Client: The target is a bacterial MmcQ/YjbR family DNA-binding protein: MNINDLKNYCLNKKGVYIDFPFDDRTITFKIGSKMFALSDIKTGEEKNLKVNLKCNPELAMDLRNIYEGVIPGWHMNKKHWNSVFLNSDIPINEIFKMIDHSYELVFKSLKKSEKAKIEV

The starting binder is a nanobody, numbered sequentially along its chain: QVQLQESGGGLVQAGGSLRLSCAASGSLSNVLQLGWYRQAPGKLRELVAAIQIGDKLYYADSVKGRFTISRDNAKNTVYLQMNSLKAEDTAVYYCNAVLFDGDDLEQYWGQGTQVTVSS

Consultant: Every structure and outcome here is a computed prediction, not a measurement.

Client: The first candidate is Q33N/D103S. Binder Gln33, in CDR1, hydrogen-bonds to the backbone of target Pro21 and rests on Phe22. Binder Asp103, in CDR3, hydrogen-bonds to target His80 and, through its backbone, Trp81. Does the pair disrupt association?

Consultant: No, predicted association is promoted, and this becomes the incumbent. Asn33 keeps the same contacts. Ser103 still touches target His80 and bonds to Trp81, but its side chain now bonds to Lys54. Shorter side chains may fit more comfortably, though this candidate cannot tell us which substitution helps.

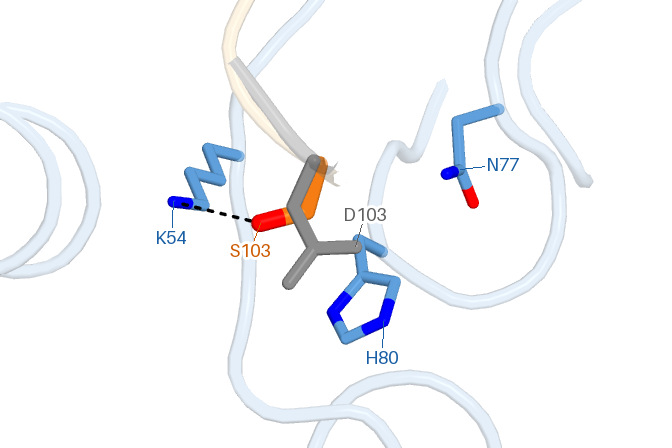
D103S beside target Lys54, Asn77 and His80, with the old side chain gray, the new one orange and target residues blue. Each close-up shows one of several predicted models, with close polar atoms joined by dashes; the description keeps to bonds found in a majority of the models.

Client: Binder Phe100, in CDR3, lies against target Met76, Asn77 and Trp81. After F100E, does binding go down?

Consultant: No, predicted binding stays about level, and the incumbent keeps Phe100. Glutamate leaves target Trp81 but still touches Met76 and Asn77, adding a hydrogen bond to the Asn77 backbone. That bond may offset the lost aromatic packing.

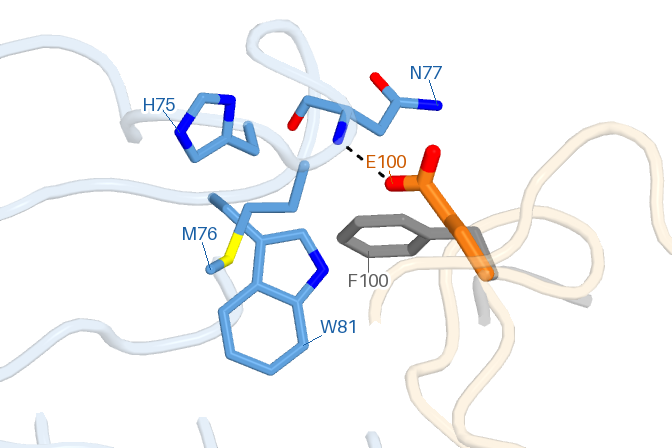
F100E with target His75, Met76, Asn77 and Trp81.

Client: Binder Glu106, in CDR3, hydrogen-bonds to target Ser33 and leans on Lys34. Is E106H likely to gain or lose affinity?

Consultant: It is predicted to lose a great deal. No reliable bound arrangement emerges, so the new contacts are unknown. A mostly neutral ring may be a poor replacement for a flexible acid beside a lysine.

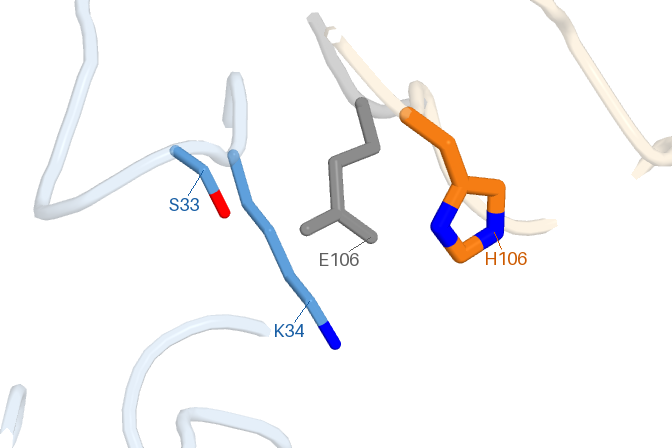
E106H laid onto the incumbent's pose, with target Ser33 and Lys34.

Client: Does F100V, replacing the binder ring that touches target Met76, Asn77 and Trp81, disrupt association?

Consultant: Yes, modelled association is disrupted. Valine makes no lasting contact with the target. Since glutamate is tolerated here, reach probably matters more than hydrophobicity, and the short, branched valine cannot span the gap.

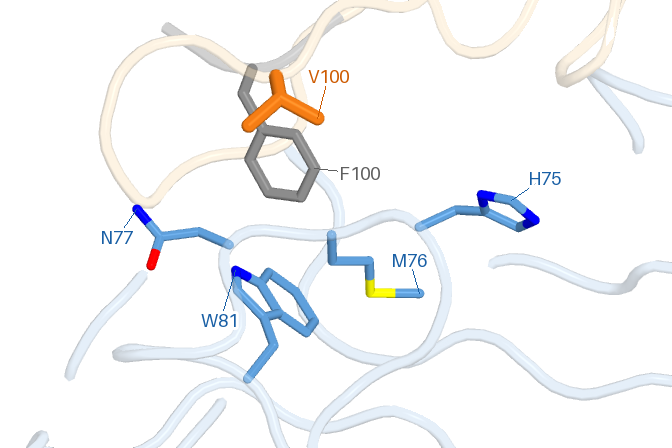
F100V with target His75, Met76, Asn77 and Trp81.

Client: S103W/Q107M changes two CDR3 residues. Binder Ser103 contacts target Lys54, His80 and Trp81, while binder Gln107 hydrogen-bonds to target Lys30 and the Ser33 backbone and touches Met35. Does binding go down?

Consultant: Yes, predicted binding falls sharply, and the nanobody cannot be placed with confidence. Tryptophan may crowd the serine's site, and methionine cannot reproduce glutamine's side-chain hydrogen bonding. Either or both could be responsible.

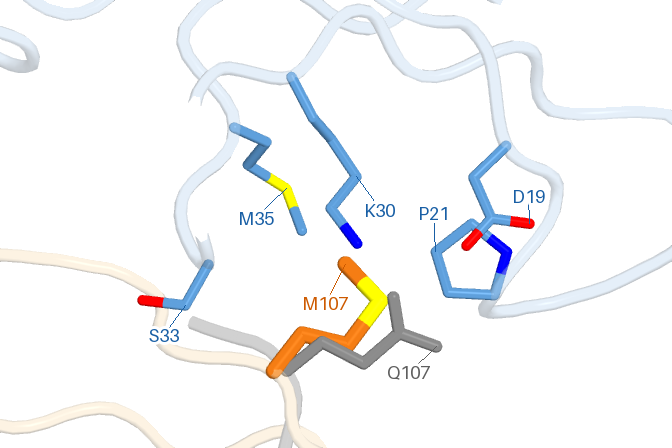
Q107M with target Asp19, Pro21, Lys30, Ser33 and Met35.

Client: Binder Ile53, in CDR2, rests against target His75. Assess whether I53D is likely to gain or lose affinity.

Consultant: It is expected to gain, and Asp53 joins the incumbent. It hydrogen-bonds to target His75, whose ring may prefer a polar partner. Binder Leu47 and Gln52 also pick up target Asp23, while binder Leu32 shifts from target Phe22 to His75 and binder Tyr37 loses its bond to target Pro21. The benefit may therefore involve a wider adjustment.

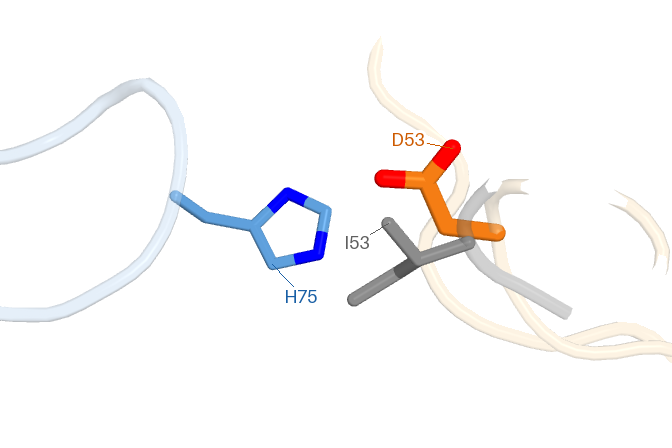
I53D with target His75.

Client: Binder Asn30, in CDR1, only grazes target Met76. Does N30Y disrupt association?

Consultant: Yes, association is predicted to weaken. Tyrosine finds no steady partner, binder Leu47 and Gln52 lose target Asp23, and binder Gln107 loses a hydrogen bond to target Asp19. The larger ring may act indirectly, by changing how the loops sit.

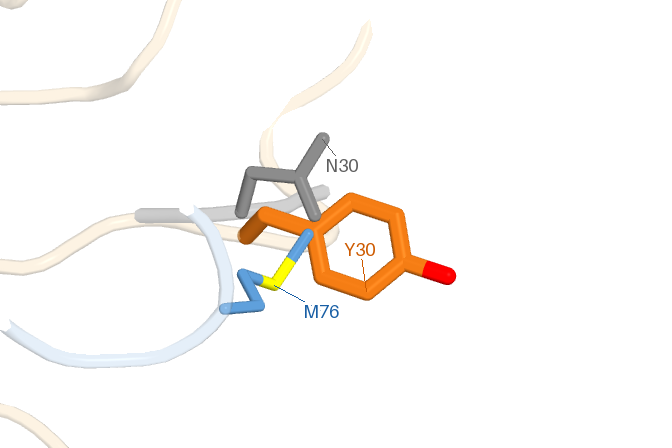
N30Y with target Met76.

Client: Consider V98N/S103F. Binder Val98, in CDR3, nestles among target Pro21, Phe22 and Met35, and binder Ser103 meets target Lys54, His80 and Trp81. Does binding drop?

Consultant: Yes, computed binding drops steeply, leaving no dependable pose to inspect. Asparagine brings a polar amide to a hydrophobic patch, while phenylalanine adds bulk and cannot bond to target Lys54 as serine does. Both are plausible causes, and neither is isolated.

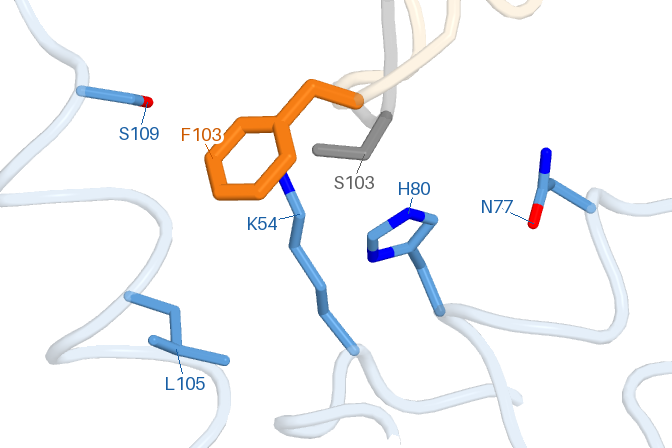
S103F with target Lys54, Asn77, His80, Leu105 and Ser109.

Client: The backbone of binder Gly102, in CDR3, hydrogen-bonds to target Asn77. Would G102A gain or lose affinity?

Consultant: It is predicted to lose affinity. Alanine only brushes target Asn77, and binder Leu32, Leu47 and Val98 each lose a packing contact. Glycine permits backbone angles that other residues resist, so even a methyl group may reshape this loop.

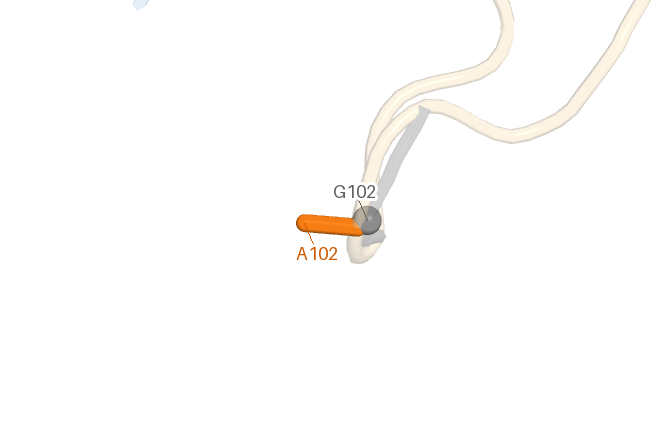
G102A, with no target residue close enough to draw.

Client: Binder Asp104, in CDR3, forms salt bridges with target Lys34 and Lys54 and a hydrogen bond with Ser109. Does D104E disrupt association?

Consultant: Yes, predicted association is severely disrupted. Glutamate keeps the bonds to target Lys54 and Ser109 and still touches Lys34, but that salt bridge is gone. The charge is unchanged, so the extra methylene probably carries the carboxylate away from the spot where it can serve both lysines.

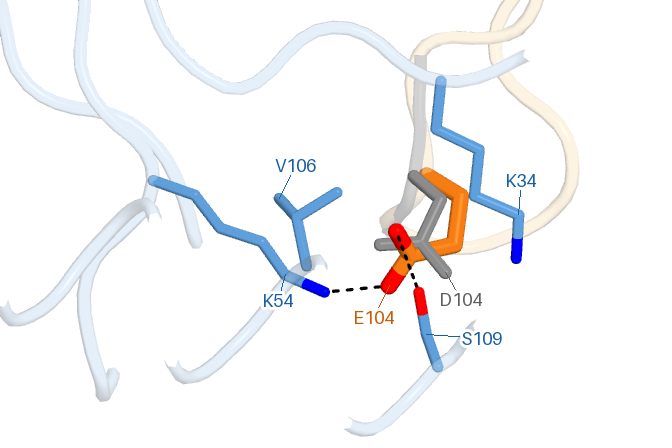
D104E with target Lys34, Lys54, Val106 and Ser109.

Client: Binder Asp55, in CDR2, has no consistent contact with the target. After D55G, does binding go down?

Consultant: No, predicted binding goes up instead, and Gly55 is carried forward in the incumbent. Glycine has no steady target contact either, while binder Leu32 and Leu47 come away from target His75 and Phe22, respectively. The contacts do not explain the gain. A more relaxed loop or the removal of a negative charge might contribute.

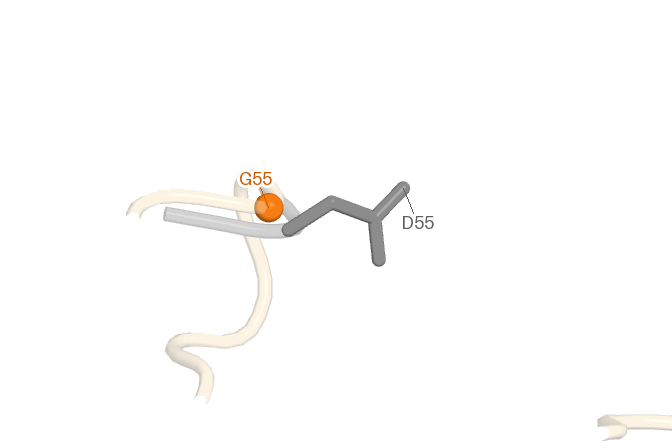
D55G, with no target residue near enough to draw.

Client: Binder Val98 sits against target Pro21, Phe22 and Met35. Assess whether V98W is likely to gain or lose affinity.

Consultant: A large loss is expected. Tryptophan touches target Phe22, Lys30 and Met35 but leaves Pro21. Although some hydrogen bonds appear elsewhere, binder Asn33 loses its bond to the target Pro21 backbone, and binder Tyr37 loses target Asp19. The bulky ring probably pushes its neighbours out of position.

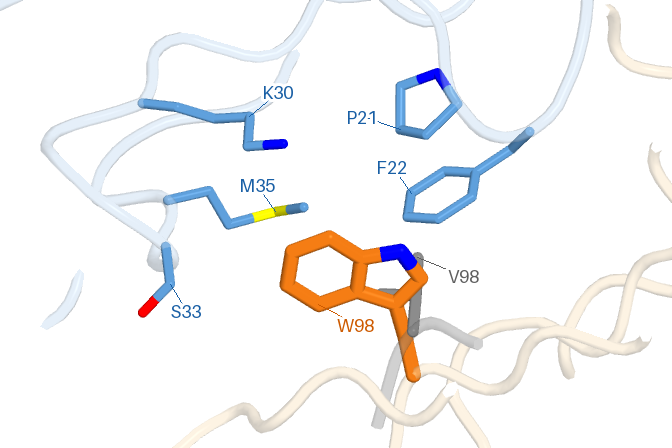
V98W with target Pro21, Phe22, Lys30, Ser33 and Met35.

Client: Now take L32Y/Y58N. Binder Leu32, in CDR1, lightly touches target Phe22, His75 and Met76. Binder Tyr58, in CDR2, lies against target Asp23 and Asp24. Does the pair disrupt association?

Consultant: Yes, modelled association is strongly disrupted. Tyr32 settles against target Phe22, Leu38 and Met76, but Asn58 leaves both aspartates and only skims Phe22. Binder Asn33 and Tyr37 lose their bonds to target Pro21 and Asp19, respectively. The losses seem to outweigh the new packing, though this pair alone cannot assign the blame.

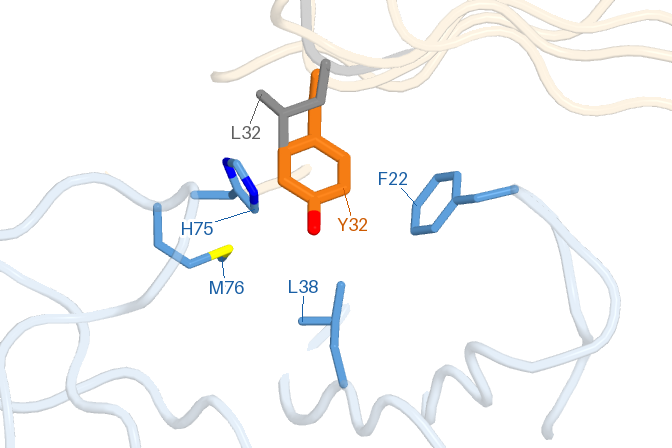
L32Y with target Phe22, Leu38, His75 and Met76.

Client: Y58K puts a positive charge where binder Tyr58 meets target Asp23 and Asp24. Does binding go down?

Consultant: Yes, predicted binding goes far down. Lysine scarcely reaches target Asp23 and forms no salt bridge. In the binder framework, Tyr37 loses target Asp19 and Leu47 loses target Pro21. The site appears to value the ring's broad, rigid surface more than an opposite charge on a flexible chain.

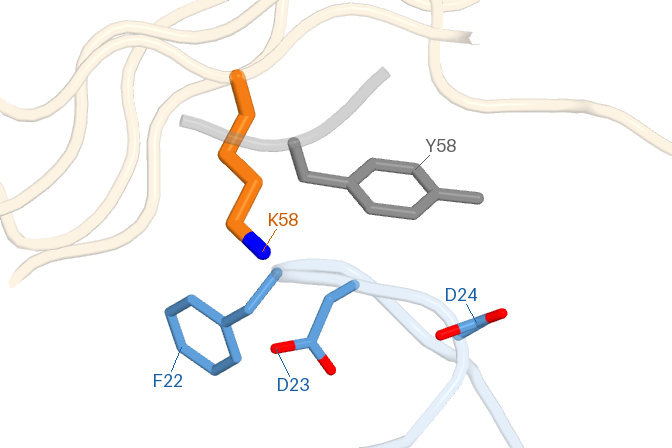
Y58K with target Phe22, Asp23 and Asp24.

Client: Y58L replaces that same binder ring, beside target Asp23 and Asp24, with an aliphatic side chain. Is affinity likely to rise or fall?

Consultant: It is expected to fall heavily. Leucine makes only glancing contact with target Phe22 and Asp23. Binder Tyr37 trades target Asp19 for the backbones of Phe20 and Pro21, and binder Leu47 again loses target Pro21. Hydrophobicity alone apparently cannot replace tyrosine's shape and reach.

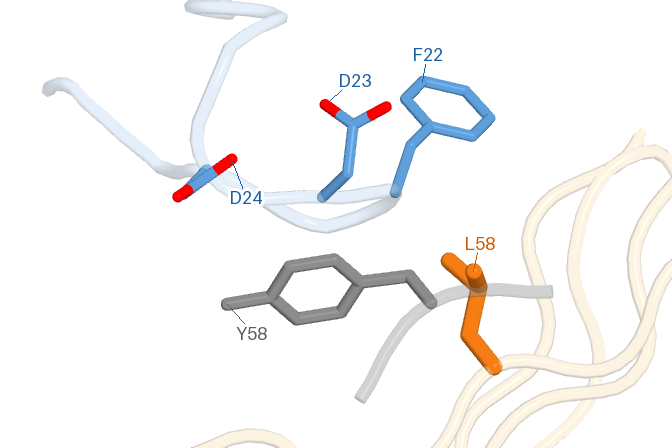
Y58L with target Phe22, Asp23 and Asp24.

Client: Does Y58N alone, removing the binder tyrosine from target Asp23 and Asp24, disrupt association?

Consultant: Yes, computed association is greatly weakened. Asparagine hydrogen-bonds to the target Phe22 backbone, but the packing on both aspartates disappears, as do the same framework contacts. This suggests that Tyr58 helps seat the framework. Y58N could also account for the L32Y/Y58N result, leaving the effect of L32Y itself unknown.

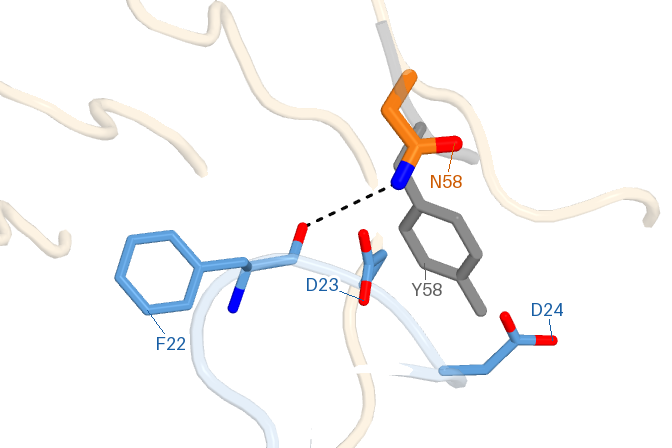
Y58N with target Phe22, Asp23 and Asp24.

Client: Binder Asp104 links target Lys34, Lys54 and Ser109. After D104I, does binding decrease?

Consultant: Yes, it is predicted to decrease. The nanobody adopts a different pose, in which Ile104 just grazes target Thr43. An uncharged side chain cannot bridge the lysines, which probably removes an anchor for the incumbent's orientation.

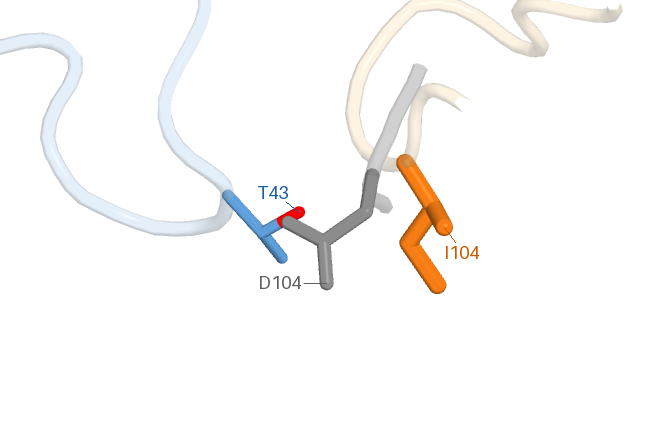
D104I with target Thr43, the incumbent laid onto the candidate's pose.

Client: Binder Ser103 bonds to target Lys54 and Trp81 and touches His80. Assess whether S103D, restoring the starting residue, is likely to gain or lose affinity.

Consultant: Likely neither; predicted affinity holds, and the incumbent keeps serine. Aspartate bonds to target His80 in place of Lys54 and retains the backbone bond to Trp81, so either small polar residue seems to fit. This hints that Q33N supplies the gain in Q33N/D103S, although the background now differs.

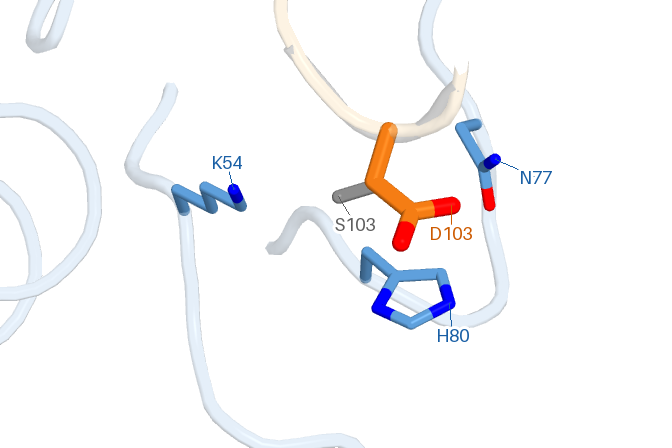
S103D with target Lys54, Asn77 and His80.

Client: D104S puts a small hydroxyl side chain where binder Asp104 engages target Lys34, Lys54 and Ser109. Does it disrupt association?

Consultant: Yes, predicted association is badly disrupted. The pose changes here too, with Ser104 only faintly touching target Thr43. Taken with glutamate and isoleucine, this suggests that the site needs both a negative charge and aspartate's length.

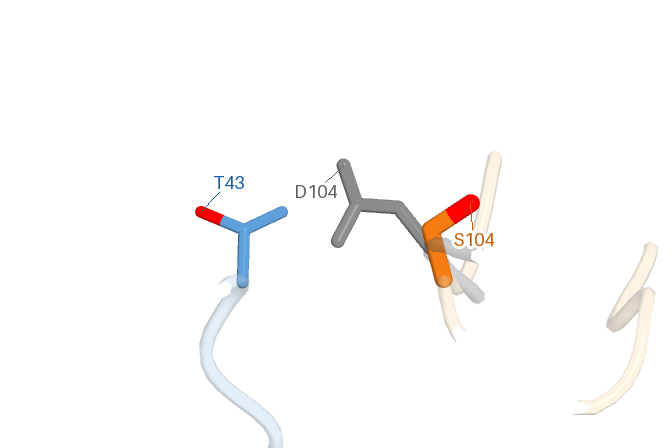
D104S with target Thr43, the incumbent laid onto the candidate's pose.

Client: Which design is best overall?

Consultant: The incumbent carrying Q33N/I53D/D55G/D103S has a confidently modelled interface and is predicted to bind far better than the starting nanobody: QVQLQESGGGLVQAGGSLRLSCAASGSLSNVLNLGWYRQAPGKLRELVAAIQDGGKLYYADSVKGRFTISRDNAKNTVYLQMNSLKAEDTAVYYCNAVLFDGSDLEQYWGQGTQVTVSS

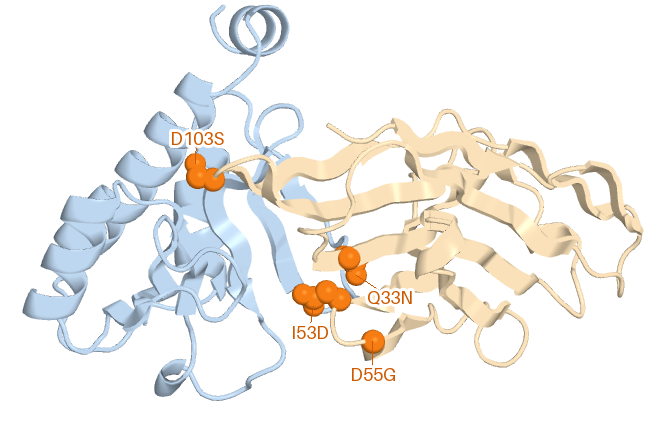
The whole final complex, with the target pale blue, the binder pale orange and side chains that differ from the start as orange spheres.

Client: What does this target want from a binder?

Consultant: The predictions favor a closely fitted CDR3. Binder Leu105 and Gln107 pair backbone to backbone with target Met35 and Ser33, and binder Asp104 bridges target Lys34 and Lys54. Around them, the preference is for a compact hydrophobic residue at binder position 98, enough reach at 100 to meet target Met76 and Asn77, glycine at 102, serine or aspartate at 103, and glutamate at 106.

Outside CDR3, they favor binder Tyr58 against target Asp23 and Asp24, with framework Tyr37 on target Asp19 and binder Asn33 on target Pro21 and Phe22. Binder Asp53 and Gly55 are preferred too, though neither makes a steady target contact in the final model.

They argue most strongly against replacing binder Tyr58 or Asp104, or putting tryptophan at 98 or histidine at 106. Tyrosine at 30, valine at 100 and alanine at 102 also cost predicted affinity. Aromatics at 103 are suspect, but appear only alongside other substitutions. On this surface, matching charge or hydrophobicity seems insufficient unless the side chain's length and shape also fit.